The target is a histone-lysine N-methyltransferase SUV39H1-A-like protein from the coral Acropora, possibly just one domain of it. Its site offers a strand that a binder can pair with, flanked by aromatic side chains, leucines and several glutamates.

Target sequence: ENKYLVKWKGYSSFENTWEPEEHLSPLLLRYFASPKPELAIIQENVDRLRHNILECLRHKSPEQRITMEFRQDVFKYLFHSKGRKLPEKNWTLYEEGDFSKCQIPNQWNCVFDKHGDGYRMRFPVKMRTLLGLSPKSHVKLGDKVVEKPRVYIEKVSIKFILKYHPHVRYKFHSQC

Starting sequence of the 64-residue minibinder: SPLPPPPLPPEIAELREELKNSKGDSGPPLAQVIYEVKDTAEGRKIMRELQRQQYQYRALVAQQ

In silico complex, binder last:
Amino acid sequence: ENKYLVKWKGYSSFENTWEPEEHLSPLLLRYFASPKPELAIIQENVDRLRHNILECLRHKSPEQRITMEFRQDVFKYLFHSKGRKLPEKNWTLYEEGDFSKCQIPNQWNCVFDKHGDGYRMRFPVKMRTLLGLSPKSHVKLGDKVVEKPRVYIEKVSIKFILKYHPHVRYKFHSQC
Amino acid sequence: SPLPPPPLPPEIAELREELKNSKGDSGPPLAQVIYEVKDTAEGRKIMRELQRQQYQYRALVAQQ
């Protein structure tokens, strides 16, 4: 039997409950399937994705896998009905065109050095969402040091291959 | 064996009952579904760990 984690408006995430489907209204289930987050929240998550990819490209490893905080409702909104599911570990393959709703500037998936040589993310890429716990930490209660309770962190993982993109510097031309 | 779920605050228990009795799409949402966990070994592990964190949260709040 599948369970749904429910966040109660105005209450801490520690007050979340696990509910079977029959306890949930059609409104909640429809929104969960097709969320529409605020634009500012979408932009924040897209900026985080772009930043992490660009940082990863600067390390120039031939194969990259990164994981970052990313809201599941934003992911569903951006990638609804896109990509091709793989049989392994909930990974889905995405082509460059599948990022169309992200509204990211040109060359969002490339970096160039001072000589104009570049590296880019090769498509298709694999992505999946996951749910993790916040890092362990401690808080002081008087004389005691106790483990701080951990919260959910929604994340996305992306796998891609680095592709070298050589430059012809003395001619004006488009970049990667 | 897994720890029992921590007791719900009365306010949340009332909201749960209100949600269970709702039949329509009326009024502002009182809650949001944020995750679906399948009935698998991985899913049950996630549920157990989060219940443990809720228990620790309740114990910490009780000390203050």

The binder's central strand pairs with the target backbone around Lys3, Leu5 and Lys7. Its first helix covers target Trp8 and Tyr11, while its second runs past target Trp18, Tyr152 and Pro149. All structures and outcomes here come from prediction rather than measurement, and real binding may differ. Each variant is built on and compared with the baseline, the best design so far.

## Variant 1: Pro29 to Glu

Changing binder Pro29 to Glu leaves the ranking about level. Either side chain only grazes target Lys9 from this loop position. Neighboring binder Pro28 gains a hydrogen bond from its backbone to target Lys9 and a contact with Leu27, but the starting design remains the baseline.

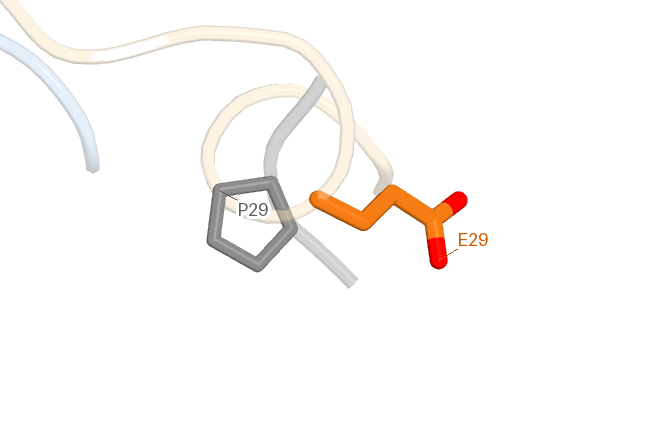
Pro29 to Glu, with the old side chain gray and the new one orange; target residues, blue in close-ups, are too distant to appear here. In every panel, a dashed line is a polar contact in that particular model; the discussion ignores those that don't recur across predictions.

## Variant 2: Gln56 to Arg

With Gln56 to Arg in the second helix, predicted binding is essentially unchanged. Arginine reaches target Glu147 and Pro149, which glutamine hardly meets, and forms a salt bridge with Glu147. The cost of stripping water from the charges may cancel their attraction. The mutation is not kept.

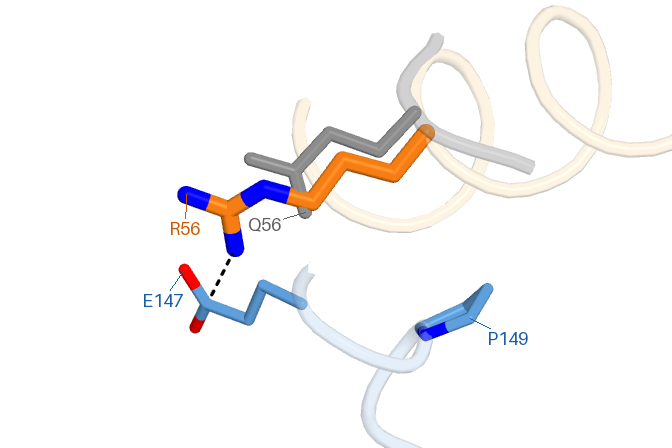
Gln56 to Arg beside target Glu147 and Pro149.

## Variant 3: Lys20 to His and Asp25 to His

Together, Lys20 to His and Asp25 to His rank lower and are dropped. In the first helix, His20 rests against target His23 as lysine does. In the following loop, His25 loses the aspartate's faint contact with target Leu27. These small differences do not explain the decline.

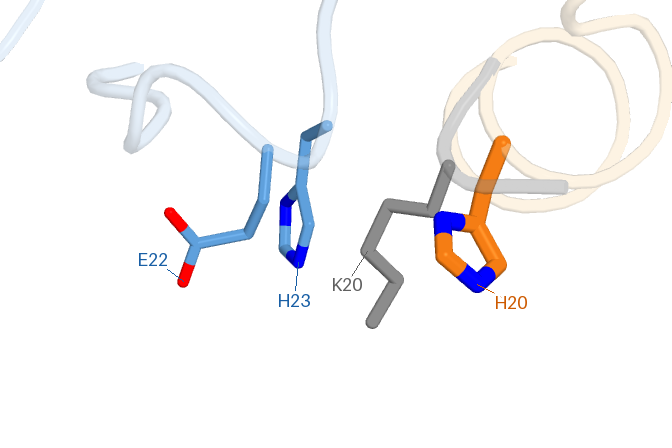
Lys20 to His, with target Glu22 and His23.

## Variant 4: Glu36 to Ile and Ile46 to Leu

Pairing Glu36 to Ile with Ile46 to Leu puts the design far behind in the prediction. On the binder strand, Ile36 still touches target Tyr4 and Phe32 but cannot make the glutamate's hydrogen bonds to Asn2 and Tyr4. In the second helix, Leu46 trades a marginal contact with target Leu131 for packing against Tyr152. Binder Asp39 also loses its hydrogen bond to the backbone of target Glu1. The missing polar bonds are a plausible cause, although neither mutation is tested alone. Both are discarded.

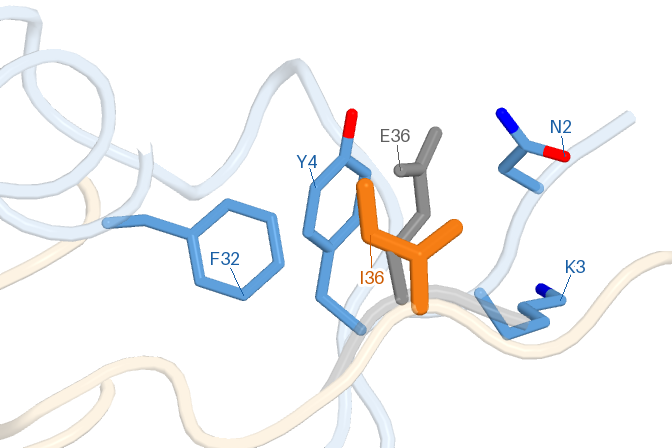
Glu36 to Ile among target Asn2, Lys3, Tyr4 and Phe32.

## Variant 5: Lys45 to Arg

Lys45 to Arg scores about the same as the baseline and is set aside. The exchange preserves a positive charge on the second helix, and neither side chain makes lasting contact with the target.

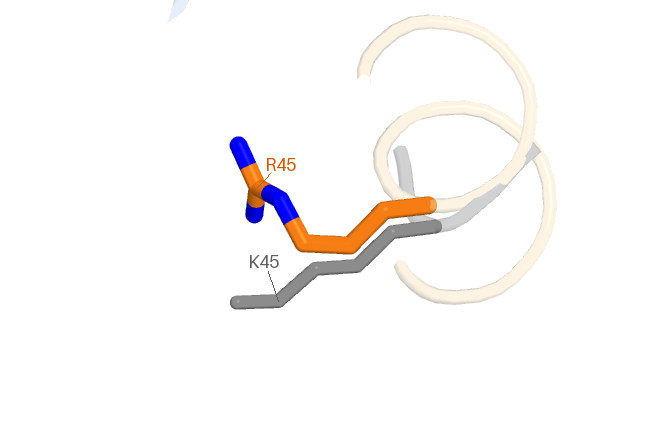
Lys45 to Arg, with no target residue near enough to show.

## Variant 6: Leu50 to Phe

Leu50 to Phe comes out ahead in the prediction and gives a new baseline. From the second helix, leucine contacts target Trp18 and Tyr152. Phenylalanine keeps both and also reaches Leu5 and Asn16, suggesting that its broad ring fills this partly aromatic surface more fully. Nearby, binder Ile46 gains contact with target Trp18, and its backbone forms a hydrogen bond to Tyr152.

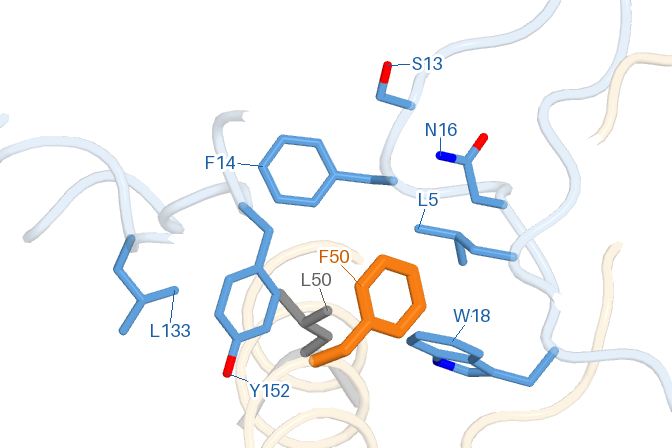
Leu50 to Phe amid target Leu5, Asn16, Trp18 and Tyr152.

## Variant 7: Glu49 to Leu and Leu60 to Gln

Predicted binding is weaker with Glu49 to Leu and Leu60 to Gln, both in the second helix. Glu49 lies against target Leu133 and Tyr152, whereas leucine only brushes Leu133, and binder Ile46 also loses its hold on Tyr152. Gln60 stays against target Pro149 and adds a hydrogen bond to the Glu147 backbone. The losses around Tyr152 may outweigh that addition, and the baseline stands.

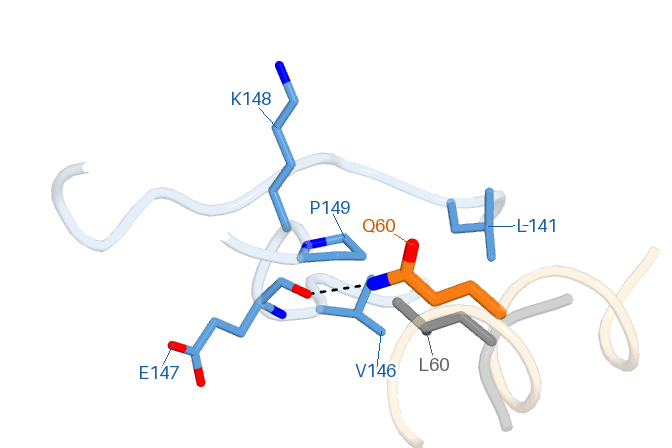
Leu60 to Gln near target Leu141, Glu147 and Pro149.

## Variant 8: Ile12 to Lys and Val33 to Ala

The combination of Ile12 to Lys and Val33 to Ala is far inferior by the score and is rejected. In the first helix, Lys12 forms a salt bridge with target Glu15 but gives up isoleucine's contacts with Trp8 and Tyr11. On the strand, Ala33 makes a backbone hydrogen bond with target Lys7 but lacks valine's packing against Tyr4, Leu24 and Phe32. The binder also shifts on the target. Loss of hydrophobic burial at either position could be responsible.

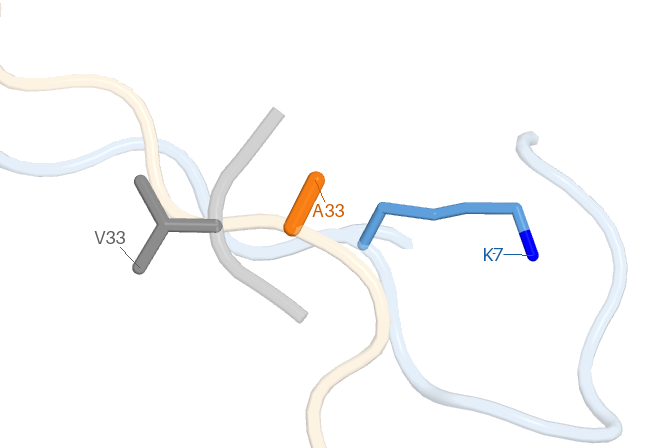
Val33 to Ala beside target Lys7, with the old binder superimposed on the new pose.

## Variant 9: Pro29 to Glu and Tyr35 to Leu

Pro29 to Glu, now joined by Tyr35 to Leu, ranks higher, and both mutations enter the baseline. Leu35 preserves the strand's backbone bond to target Leu5 and its contact with Leu131, while leaving polar Gln72 for the side chains of Leu5 and Trp18. Glu29 again only grazes target Lys9, and binder Phe50 loses contact with target Tyr152. Because Pro29 to Glu alone is neutral on the starting design, the leucine is the likelier source of the gain.

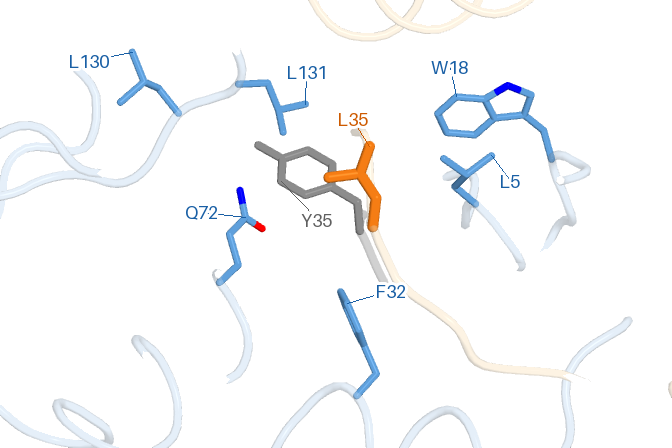
Tyr35 to Leu, with target Leu5, Trp18, Gln72 and Leu131.

## Variant 10: Leu35 to Gln and Gln56 to Leu

Leu35 to Gln with Gln56 to Leu roughly ties with the baseline and is not adopted. Gln35 loses contact with target Trp18 but keeps Leu5 and Leu131 and adds a hydrogen bond to Glu154. Leu56 still meets target Pro149, without glutamine's bond to the Glu147 backbone. Gains and losses may balance, which suggests that position 35 need not be strictly hydrophobic.

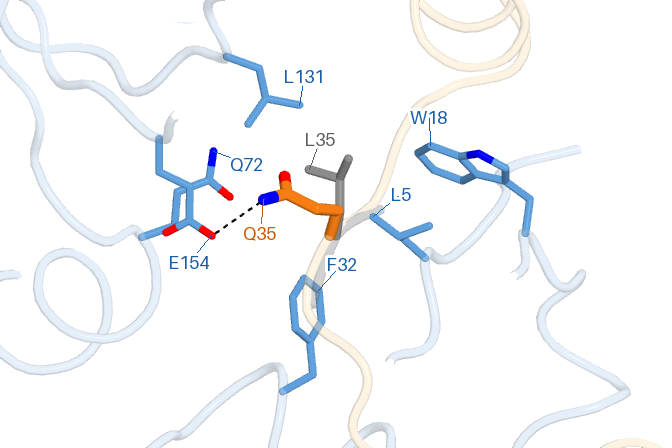
Leu35 to Gln among target Leu5, Trp18, Leu131 and Glu154.

## Variant 11: Glu49 to Phe and Tyr57 to Val

The design carrying Glu49 to Phe and Tyr57 to Val comes out behind in the prediction, so neither is retained. Phe49 touches target Leu133 but, like the earlier leucine, misses Tyr152. Farther along the second helix, Val57 still contacts target Phe14 and Pro149, though it offers less surface than a tyrosine ring. Either change could account for the result.

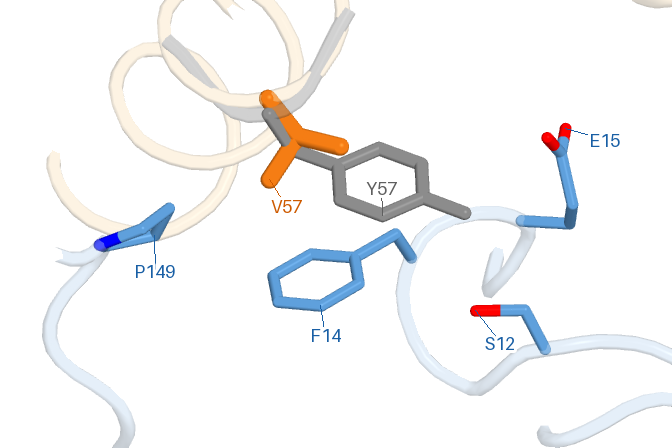
Tyr57 to Val beside target Phe14 and Pro149.

## Variant 12: Gln53 to His and Gln54 to Thr

Gln53 to His plus Gln54 to Thr is inferior by the score, and the glutamines stay. Their amides form hydrogen bonds from the second helix to the target backbone at Arg150 and Phe14, respectively. His53 instead leans against target Leu133, Arg150 and Tyr152, while the shorter Thr54 scarcely reaches Phe14. The added packing apparently fails to make up for the lost bonds.

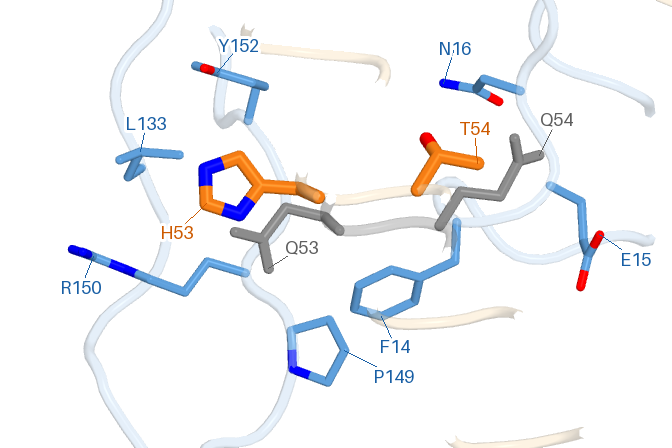
Gln53 to His and Gln54 to Thr, with target Phe14, Leu133, Arg150 and Tyr152.

## Variant 13: Ile34 to His

The ranking hardly moves with Ile34 to His, which is not carried forward. Histidine loses side-chain packing with target Leu5 but keeps the backbone bond to it and the contact with Lys7. This strand position may depend mainly on its backbone.

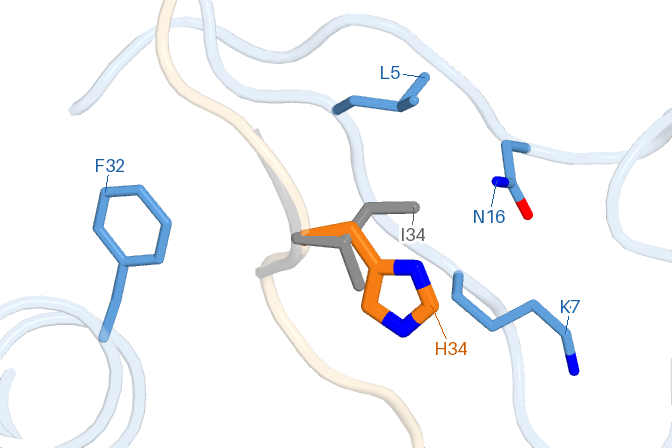
Ile34 to His next to target Leu5 and Lys7.

## Variant 14: Met47 to Lys

Met47 to Lys makes little difference to predicted binding, and methionine remains. Both residues reach from the second helix to target Lys3 and Trp18, probably because lysine's hydrocarbon stem can stand in for methionine. Binder Ile46 loses contact with Trp18 at no evident cost.

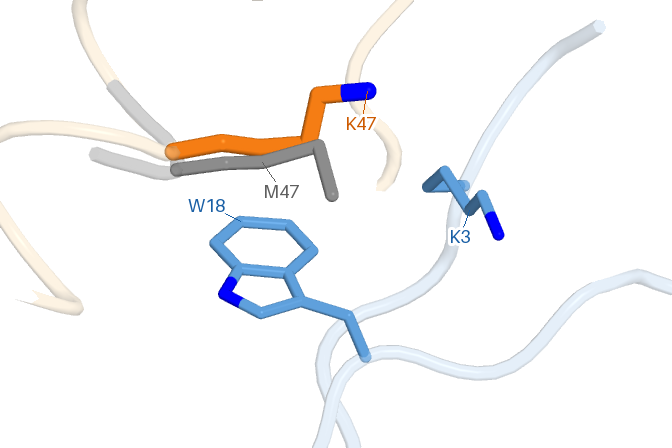
Met47 to Lys beside target Lys3 and Trp18.

## Variant 15: Ile34 to Val and Gln51 to Asn

Ile34 to Val together with Gln51 to Asn is superior by the score and becomes the baseline. Val34 retains backbone pairing and packing with target Leu5 but no longer reaches Lys7. In the second helix, Gln51 has no consistent target partner, whereas the shorter Asn51 forms a hydrogen bond to target Trp18. That bond is a reasonable explanation, but the two mutations are not tested separately.

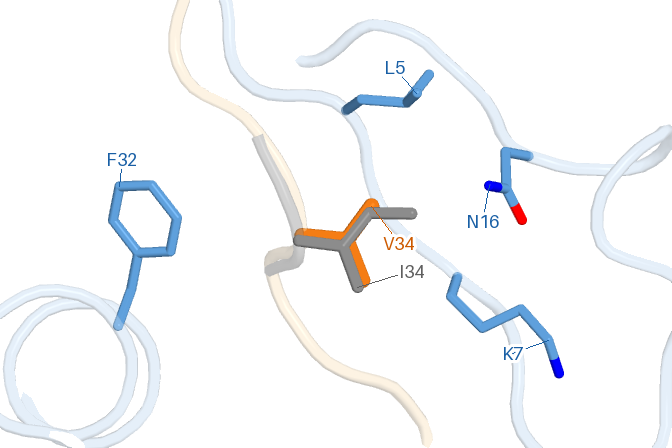
Ile34 to Val, with target Leu5, Lys7, Asn16 and Phe32.

## Variant 16: Leu15 to Met

Leu15 to Met ranks about even with the baseline and is not kept. Both side chains cover target Trp8 and Tyr11 from the first helix, so this patch seems to accept either nonpolar shape. A new hydrogen bond from the backbone of binder Ser26 to target Ser25 brings no clear benefit.

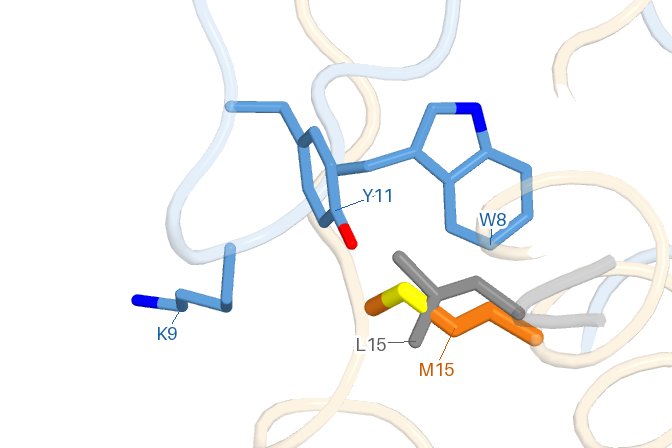
Leu15 to Met near target Trp8, Lys9 and Tyr11.

## What the predictions favor

The best design is variant 15, which ranks far higher than the start and has a confidently predicted interface. It carries Pro29 to Glu, Ile34 to Val, Tyr35 to Leu, Leu50 to Phe and Gln51 to Asn.

Final sequence: SPLPPPPLPPEIAELREELKNSKGDSGPELAQVVLEVKDTAEGRKIMREFNRQQYQYRALVAQQ

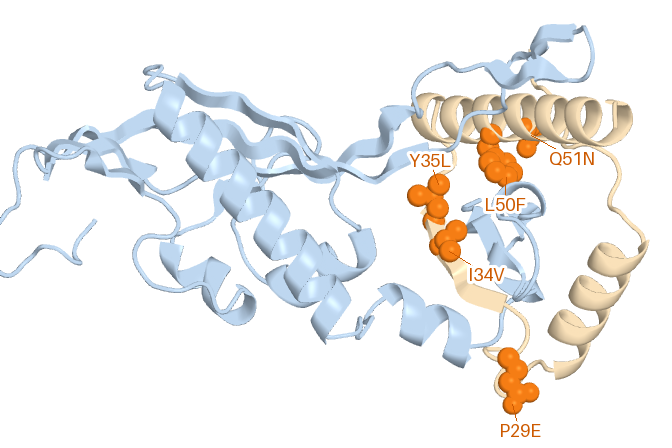
The final complex, with the target pale blue, the binder pale orange and side chains that differ from the start as orange spheres.

The predictions favor a binder strand paired with the target backbone, supported by nonpolar side chains. The clearest preference is for phenylalanine over leucine at binder position 50, against target Leu5 and Trp18. Binder Leu35, Val34 and the hydrogen-bonding Asn51 also suit this region, though each arrives alongside another mutation. Binder Ile12 and Leu15 supply aliphatic cover for target Trp8 and Tyr11, as binder Val33 does for target Tyr4, Leu24 and Phe32.

Around these patches, the favored designs keep polar side chains with definite partners: binder Glu36 bonds to target Asn2 and Tyr4, and binder Gln53 and Gln54 bond to the target backbone. They also retain Glu49 against target Tyr152 and Tyr57 against target Phe14 and Pro149. Judging from paired mutations, it is best to avoid shrinking or charging the hydrophobic anchors at binder positions 33 and 12, respectively, removing those hydrogen bonds, or placing histidines at both 20 and 25. Binder positions 29, 45, 47 and 56 tolerate the substitutions tried, and an added salt bridge at the rim does not by itself strengthen predicted binding.